# Mutating a minibinder against a Microbulbifer fimbrial protein

The target was a fimbrial protein from Microbulbifer.

Target sequence: MKIANFIKIFTLLFVALPFNNALAVGELTCTASADISYSPGLRLFSQQTDISFDVDYSGCTSLTGSTITGGSRSGSFTGSRSCLALPPSGSATIEIYWDNGQTSVVDATTQSTDTAGQTVHLLTGPIISGPFAGLTFSEQLVQASLDLLSCLVAPGVESQTGIGVMEIL

Starting binder sequence: DEEFFKEMKEYVLKIKKLVREGNYEKYLETIEEIKEVLKKYKEKFEKSGNEPELVPIAERMYSEFSELYEEGKELLEEAKNQ

Folding the sequences together gives this model.
């Protein structure tokens, strides 16, 4: 009786071990944090806006002993956006600046979905040069909800944040 | 006017859900409701005189929801051509 309870406790500890989480870890896995700016700000109606973004990668872990613990990517472009519409799908060449001073280049595709009122951005594509070349970059960002009151009046929503996960597989 | 902005926020949330679900007919119907509500608030602000800056804001919102209605008609027509 007491031995059987000990086995049940041991089984629960085995299931809770970080090993299961490590099996989900790719070649590199990072927390991603995004800051996005819009000029002009987002309104209810669609309008062309200049979009700037900065994404920071932190807490990077690696199964292969990579010394990379963080990095960043940034950029800007112009597109039609609103508070109501999902961003369109697209493609972009992305440069990731790693904390070791090296740069990876990614040929990414982007798409957005709406889940329970939150916008989720998915970026995926091959790493074509630099560290991890030949592997797949994958990033999922959940955008903070927009301030809908700011959508109703000028200047609109001028900034937005996001948080998520980046993986190299 | 806290009531005005609260009611408008609730409407914006409603139309966001409707347009993203592809329910364009209800989306357009709801925009017409919003425009009627804006007329009522504009009259309220004109009568009271307490917050004169809200009159041009309500007028601008009415015009912008009219533009949004025309965008929504295009979405509905595109959906019919699928």
């Amino acid at each position: 009786m007491k031995i059987a309870n000990f086995i049940k406790i041991f089984t629960l500890l085995f299931v809770a071990l970080p090993f299961n989480n490590a099996l989900a870890v790719g070649e590199l896995t990072c927390t991603a944090s995004a800051d996005i700016s819009y000029s002009p700000g987002l309104r209810l109606f669609s309008q062309q806006t200049d979009i700037s973004f900065d994404v920071d990668y932190s807490g990077c872990t690696s199964l292969t002993g990579s010394t990379i613990t963080g990095g960043s990517r940034s950029g800007s472009f112009t597109g039609s956006r609103s508070c109501l519409a999902l961003p369109p799908s697209g493609s972009a060449t992305i440069e990731i600046y790693w904390d070791n001073g090296q740069t990876s280049v990614v040929d990414a595709t982007t798409q957005s979905t709406d889940t329970a009122g939150q916008t989720v951005h998915l970026l995926t594509g091959p790493i074509i040069s630099g560290p991890f070349a030949g592997l797949t970059f994958s990033e999922q960002l959940v955008q903070a909800s927009l301030d809908l009151l700011s959508c109703l009046v000028a200047p609109g929503v001028e900034s937005q944040t996001g948080i998520g996960v980046m993986e190299i597989l | 006017d806290e009531e005005f902005f609260k009611e408008m926020k609730e409407y914006v949330l409603k139309i966001k859900k409707l347009v993203r679900e592809g329910n364009y007919e209800k989306y357009l119907e709801t925009i017409e409701e919003i425009k009627e509500v804006l007329k009522k608030y504009k009259e309220k602000f004109e009568k009271s005189g307490n917050e004169p800056e809200l009159v041009p804001i309500a007028e601008r919102m009415y015009s912008e929801f009219s533009e949004l209605y025309e965008e929504g008609k295009e979405l509905l027509e595109e959906a019919k051509n699928q």

All structures and binding effects here were predicted by a model, and experiments might show otherwise.

## Variant 1: V12→W

The predicted effect of V12→W was much weaker binding. In the binder's first helix, valine had nestled against target L44, L148 and L152. Tryptophan reached target C83, L84 and C151 but left L152, while binder L13 and F65 lost their packing on target L148 and L152, respectively. The bulky ring probably disturbed its neighbours' fit, and the starting design remained the incumbent.

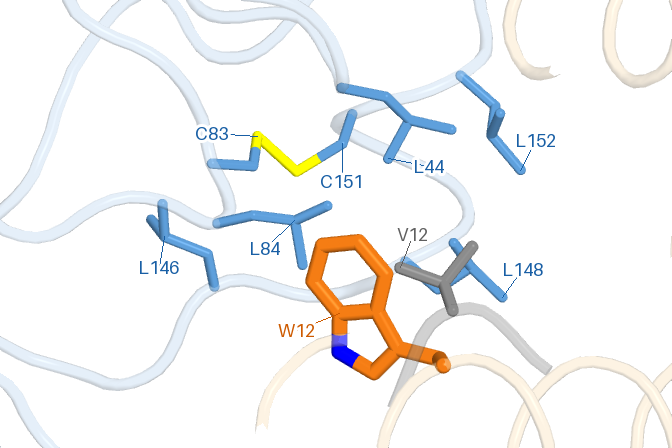
V12→W near target L44, L84, L148 and L152, with the old side chain gray, the new one orange and target residues blue. Throughout, dashed lines are the polar contacts of just the one model drawn; the text counts only contacts that most of the models share.

## Variant 2: E71→L

Carrying E71→L, the binder was predicted to bind far less readily. This third-helix glutamate had rested on target F45 and hydrogen-bonded to the backbone of target S46. Leucine cannot make that bond, a possible cause, although the variant could not be placed reliably.

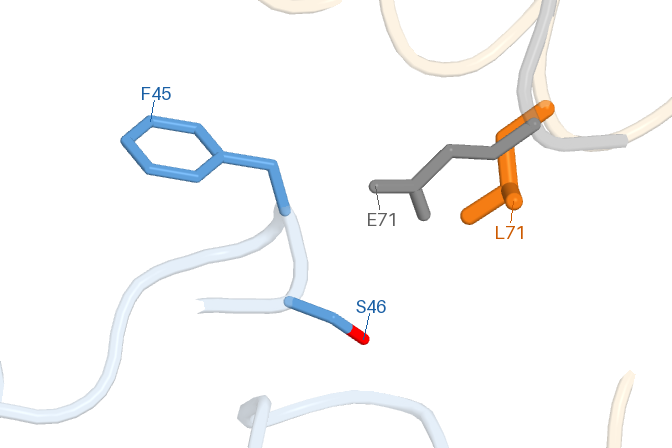
E71→L beside target F45 and S46.

## Variant 3: E67→M

E67→M was predicted to make the binder tighter than the incumbent. Glutamate, in the third helix, had only grazed target F45, whereas methionine packed against it. A flexible, nonpolar side chain presumably suited the aromatic ring better. This variant became the incumbent.

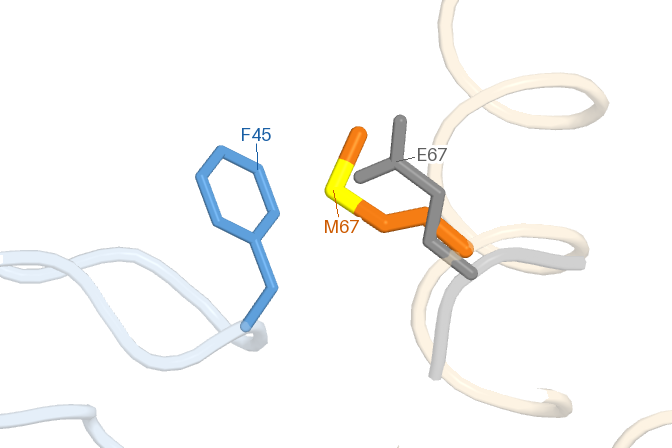
E67→M beside target F45.

## Variant 4: L13→M, I15→V and K16→M

With L13→M, I15→V and K16→M, the modelled grip was far worse. Along the first helix, L13 had touched target L148, while I15 and K16 had met target L84. No dependable binding arrangement emerged, and no single mutation could be blamed.

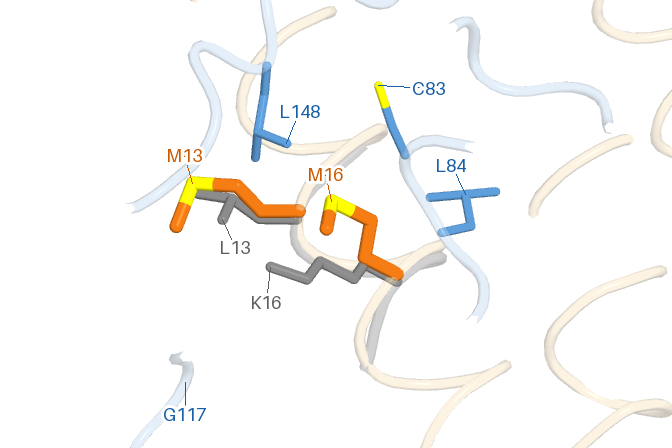
K16→M and L13→M, overlaid on the incumbent's pose, near target L84, G117 and L148.

## Variant 5: E64→K

The expected effect of E64→K was much weaker binding. The third-helix glutamate had formed a salt bridge with target R43 and leaned on target F45. Lysine's placement was uncertain, but reversing the charge plausibly turned attraction into repulsion.

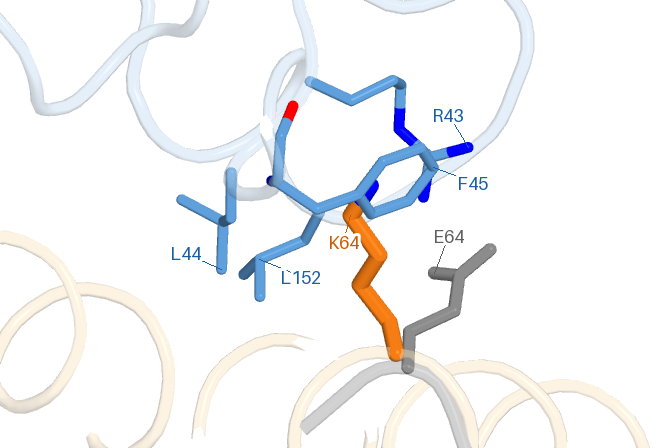
E64→K, overlaid on the incumbent's pose, near target R43 and F45.

## Variant 6: I15→V, R20→Y and E71→L

Bearing I15→V, R20→Y and E71→L, the binder was computed to engage far less readily. Binder I15 had touched target L84, R20 in the same helix had bonded to that residue's backbone and paired with target D114, and E71 had hydrogen-bonded to target S46. The new contacts could not be established. Since E71→L had already been damaging alone, the result said little about the other mutations.

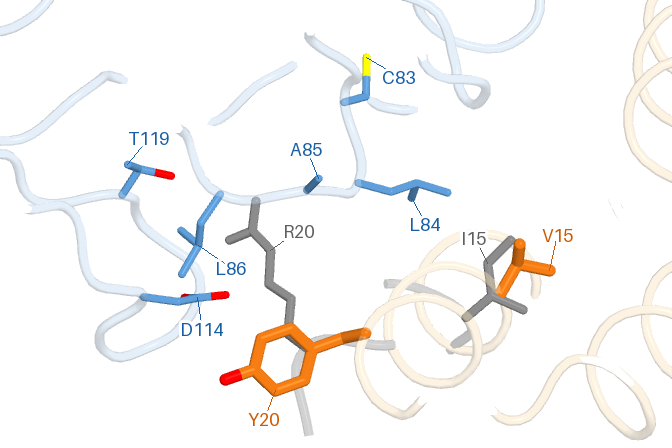
R20→Y and I15→V near target L84, L86, D114 and T119.

## Variant 7: K26→E

K26→E was expected to leave the binder neither tighter nor looser. Neither side chain at this second-helix position kept in contact with the target, which probably explained the indifference to charge. The mutation was not retained.

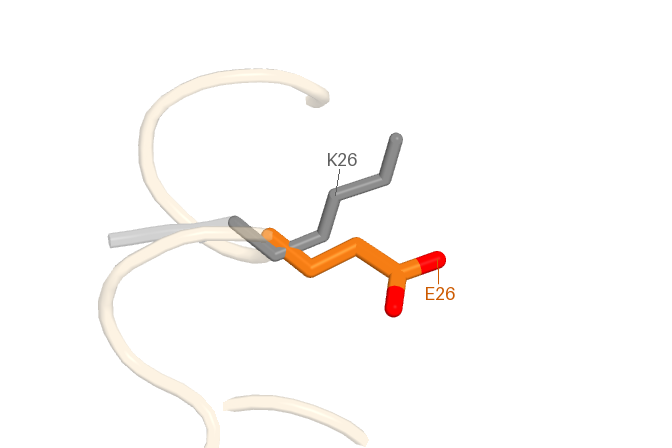
K26→E, with no target residue near enough to draw.

## Variant 8: E64→S

With E64→S, the predicted grip was far worse. Short, neutral serine could not reproduce glutamate's salt bridge to target R43 and offered less surface to target F45. No trustworthy complex resulted, but the loss suggested that a change here could harm this incumbent even without reversing the charge.

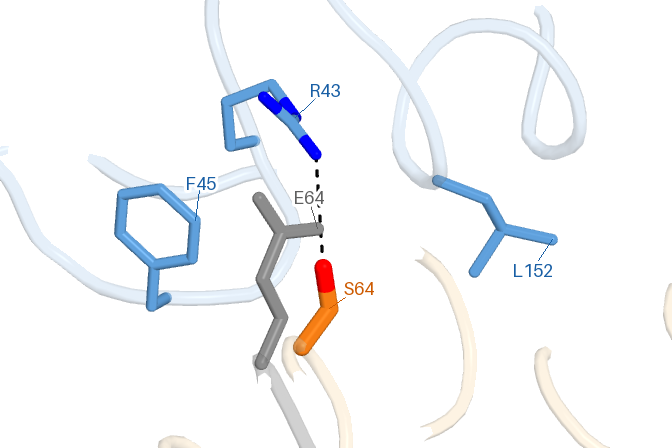
E64→S near target R43, F45 and L152.

## Variant 9: I57→K

The computed effect of I57→K was neither stronger nor weaker binding. Isoleucine, in the third helix, had merely brushed target V153, and lysine found no lasting partner. Little seemed to be at stake, and I57 stayed.

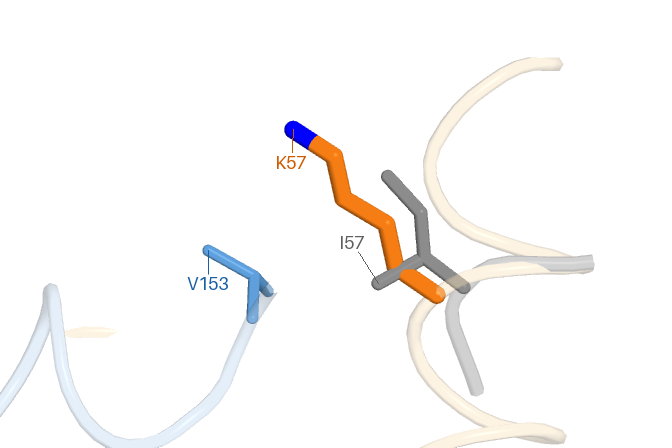
I57→K beside target V153.

## Variant 10: V19→Y

Carrying V19→Y, the binder was predicted to bind more readily. Valine had scarcely reached target L84 from the first helix, while tyrosine lay against target L84 and A85. The added packing apparently outweighed the loss of binder E71's hydrogen bond to the target S46 backbone. Y19 joined M67 in the new incumbent.

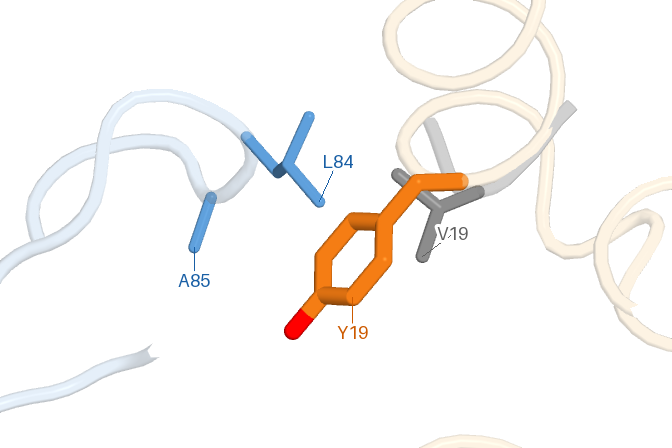
V19→Y beside target L84 and A85.

## Variant 11: E64→S alongside Y19

E64→S, now in the presence of binder Y19, was computed to make the binder much looser than the incumbent. Serine hydrogen-bonded to target R43, but the salt bridge and the packing on target F45 disappeared. Binder M8 and I15 also parted from target L152 and L84, respectively. A neutral hydrogen bond seemed a poor substitute in this setting.

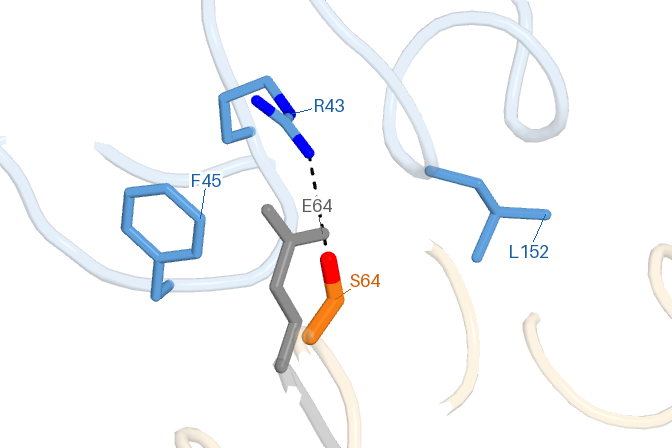
E64→S with target R43, F45 and L152.

## Variant 12: R60→E, E64→S and L68→A

With R60→E, E64→S and L68→A, all in the third helix, the modelled grip was better. R60 had lacked a stable partner, whereas E60 formed a salt bridge with target R43, touched target V153 and hydrogen-bonded to the target A154 backbone. S64 bonded to target R43 and the target L152 backbone. A68 kept leucine's contact with target L44 but gave up target F45 and L84.

Elsewhere, binder E71 gained hydrogen bonds to target S46, while binder M8 and V12 lost some packing. Serine, damaging alone, was thus accommodated in company. Relocating the acid, removing an arginine and shrinking residue 68 were all possible reasons, none tested separately. All three mutations entered the incumbent.

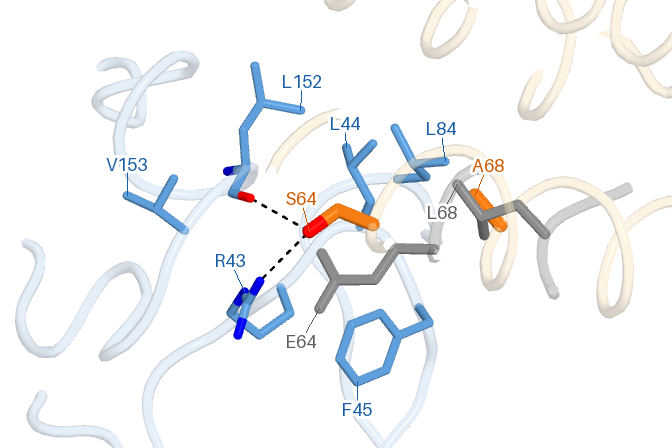
E64→S and L68→A near target R43, L44, F45 and L152.

## Variant 13: L13→N

The expected effect of L13→N was essentially unchanged binding. Asparagine touched target L148 as leucine had, suggesting that this first-helix position did not require a hydrophobic side chain. The incumbent kept L13.

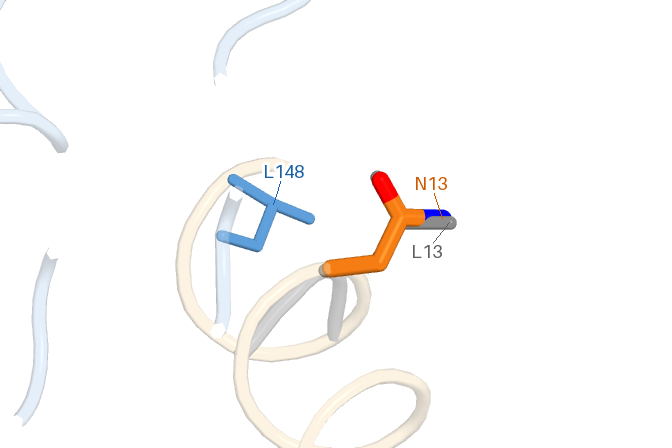
L13→N beside target L148.

## Variant 14: R20→I, E60→K and M61→R

Bearing R20→I, E60→K and M61→R, the binder was computed to bind far less readily. The mutations removed the salt-bridge partners of target D114 and R43, and put a charge where methionine had met target L152. Any of these might have hurt, as might repulsion from target R43, but no reliable structure was available to distinguish them.

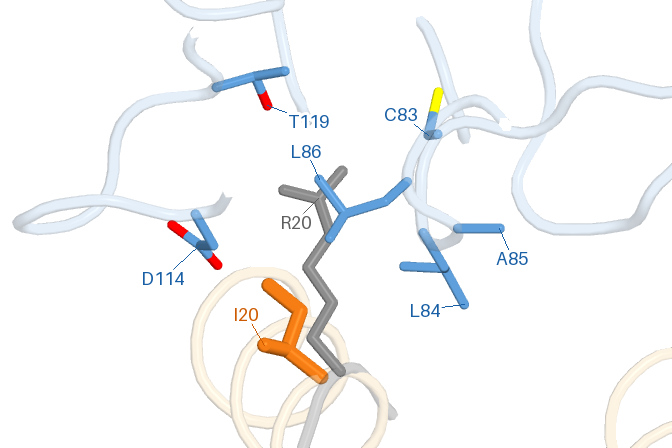
R20→I, overlaid on the incumbent's pose, near target L84, L86, D114 and T119.

## Variant 15: K9→H, V12→A and F65→M

K9→H, V12→A and F65→M were predicted to make the binder neither tighter nor looser. H9 kept target L149 but lost target L148, and both A12 and M65 let go of target L152. Binder I15 also left target L84. New packing by binder M8, K16 and M61 on target L152, L148 and V153, respectively, may have compensated. The incumbent stood.

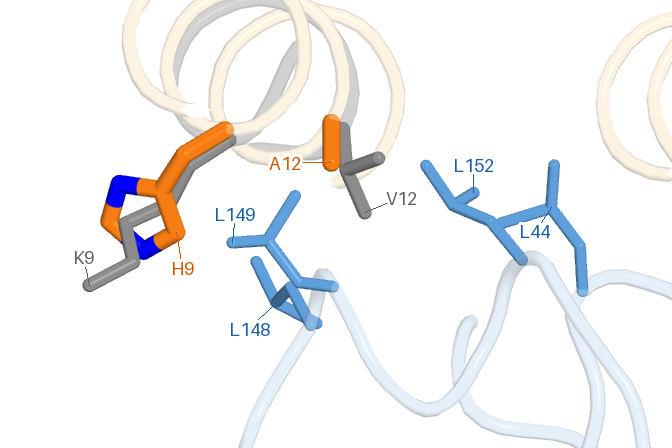
V12→A and K9→H near target L44, L148, L149 and L152.

## Variant 16: V12→A, E60→A and M67→E

With V12→A, E60→A and M67→E, the predicted grip was about the same. A12 lost target L152 and A60 lost the salt bridge to target R43, while E67 still lay against target F45 and binder K16 gained target L148. The contacts did not explain why the losses cost so little, and the result cautioned against crediting E60's salt bridge alone for the earlier gain. These mutations were not carried forward.

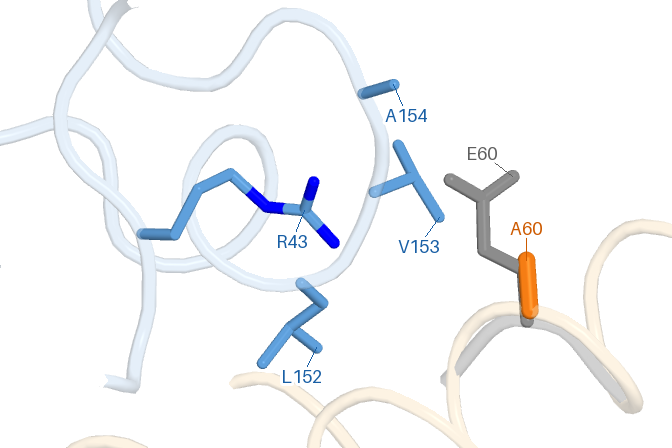
E60→A near target R43, L152, V153 and A154.

## Variant 17: Y19→L

The modelled effect of Y19→L was neither stronger nor weaker binding. Leucine covered target L84 and A85 as tyrosine had, and binder V12 and S64 gained contact with target L44. Reaching farther than valine seemed to matter more than having an aromatic ring. Y19 stayed.

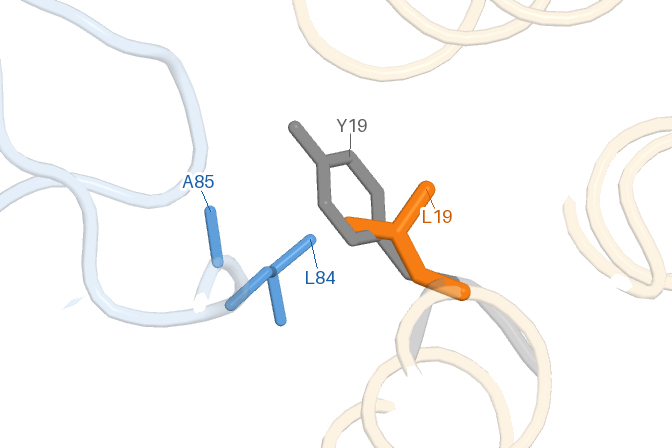
Y19→L beside target L84 and A85.

## Variant 18: M61→T

Carrying M61→T, the binder was expected to bind as before. Threonine preserved the third helix's contact with target L152, and binder M8 and V12 picked up target L152 and L44, respectively. A smaller, uncharged side chain apparently sufficed, but did not displace the incumbent.

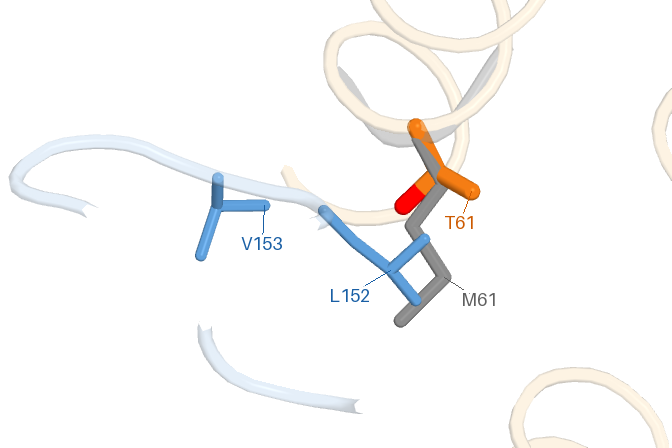
M61→T beside target L152 and V153.

## The resulting design and the target's preferences

The best design was variant 12, which carried V19→Y, R60→E, E64→S, E67→M and L68→A. It was predicted to bind far better than the starting design, with a confidently modelled interface.

Final sequence: DEEFFKEMKEYVLKIKKLYREGNYEKYLETIEEIKEVLKKYKEKFEKSGNEPELVPIAEEMYSSFSMAYEEGKELLEEAKNQ

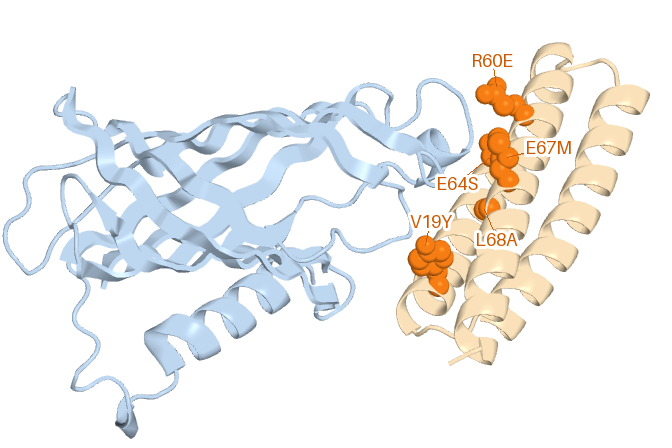
The whole final complex, with the target pale blue, the binder pale orange and side chains that differ from the start as orange spheres.

The predictions favored nonpolar packing from the binder's first and third helices across a leucine-rich surface. Binder F5, K9, V12, L13, M61 and F65 covered target L44, L148, L149 and L152. Several accepted smaller or more polar replacements, but tryptophan at position 12 was strongly disfavored. Binder I15 and K16 met target L84, and position 19 did best with enough reach for target L84 and A85, as tyrosine or leucine provided. Methionine at 67 suited target F45, though glutamate was tolerated in a later combination.

Polar contacts accompanied this packing: binder R20 with target D114, T119 and the L84 backbone, binder E71 with target S46, and binder E60 and S64 with target R43. The predictions favored keeping a hydrogen-bonding side chain at 71 over leucine, and more tentatively keeping R20, which was changed only in combinations. Near target R43, they favored either glutamate at binder 64 or serine accompanied by A68 and a glutamate or alanine at 60. They argued against introducing that serine alone or adding positive charge nearby.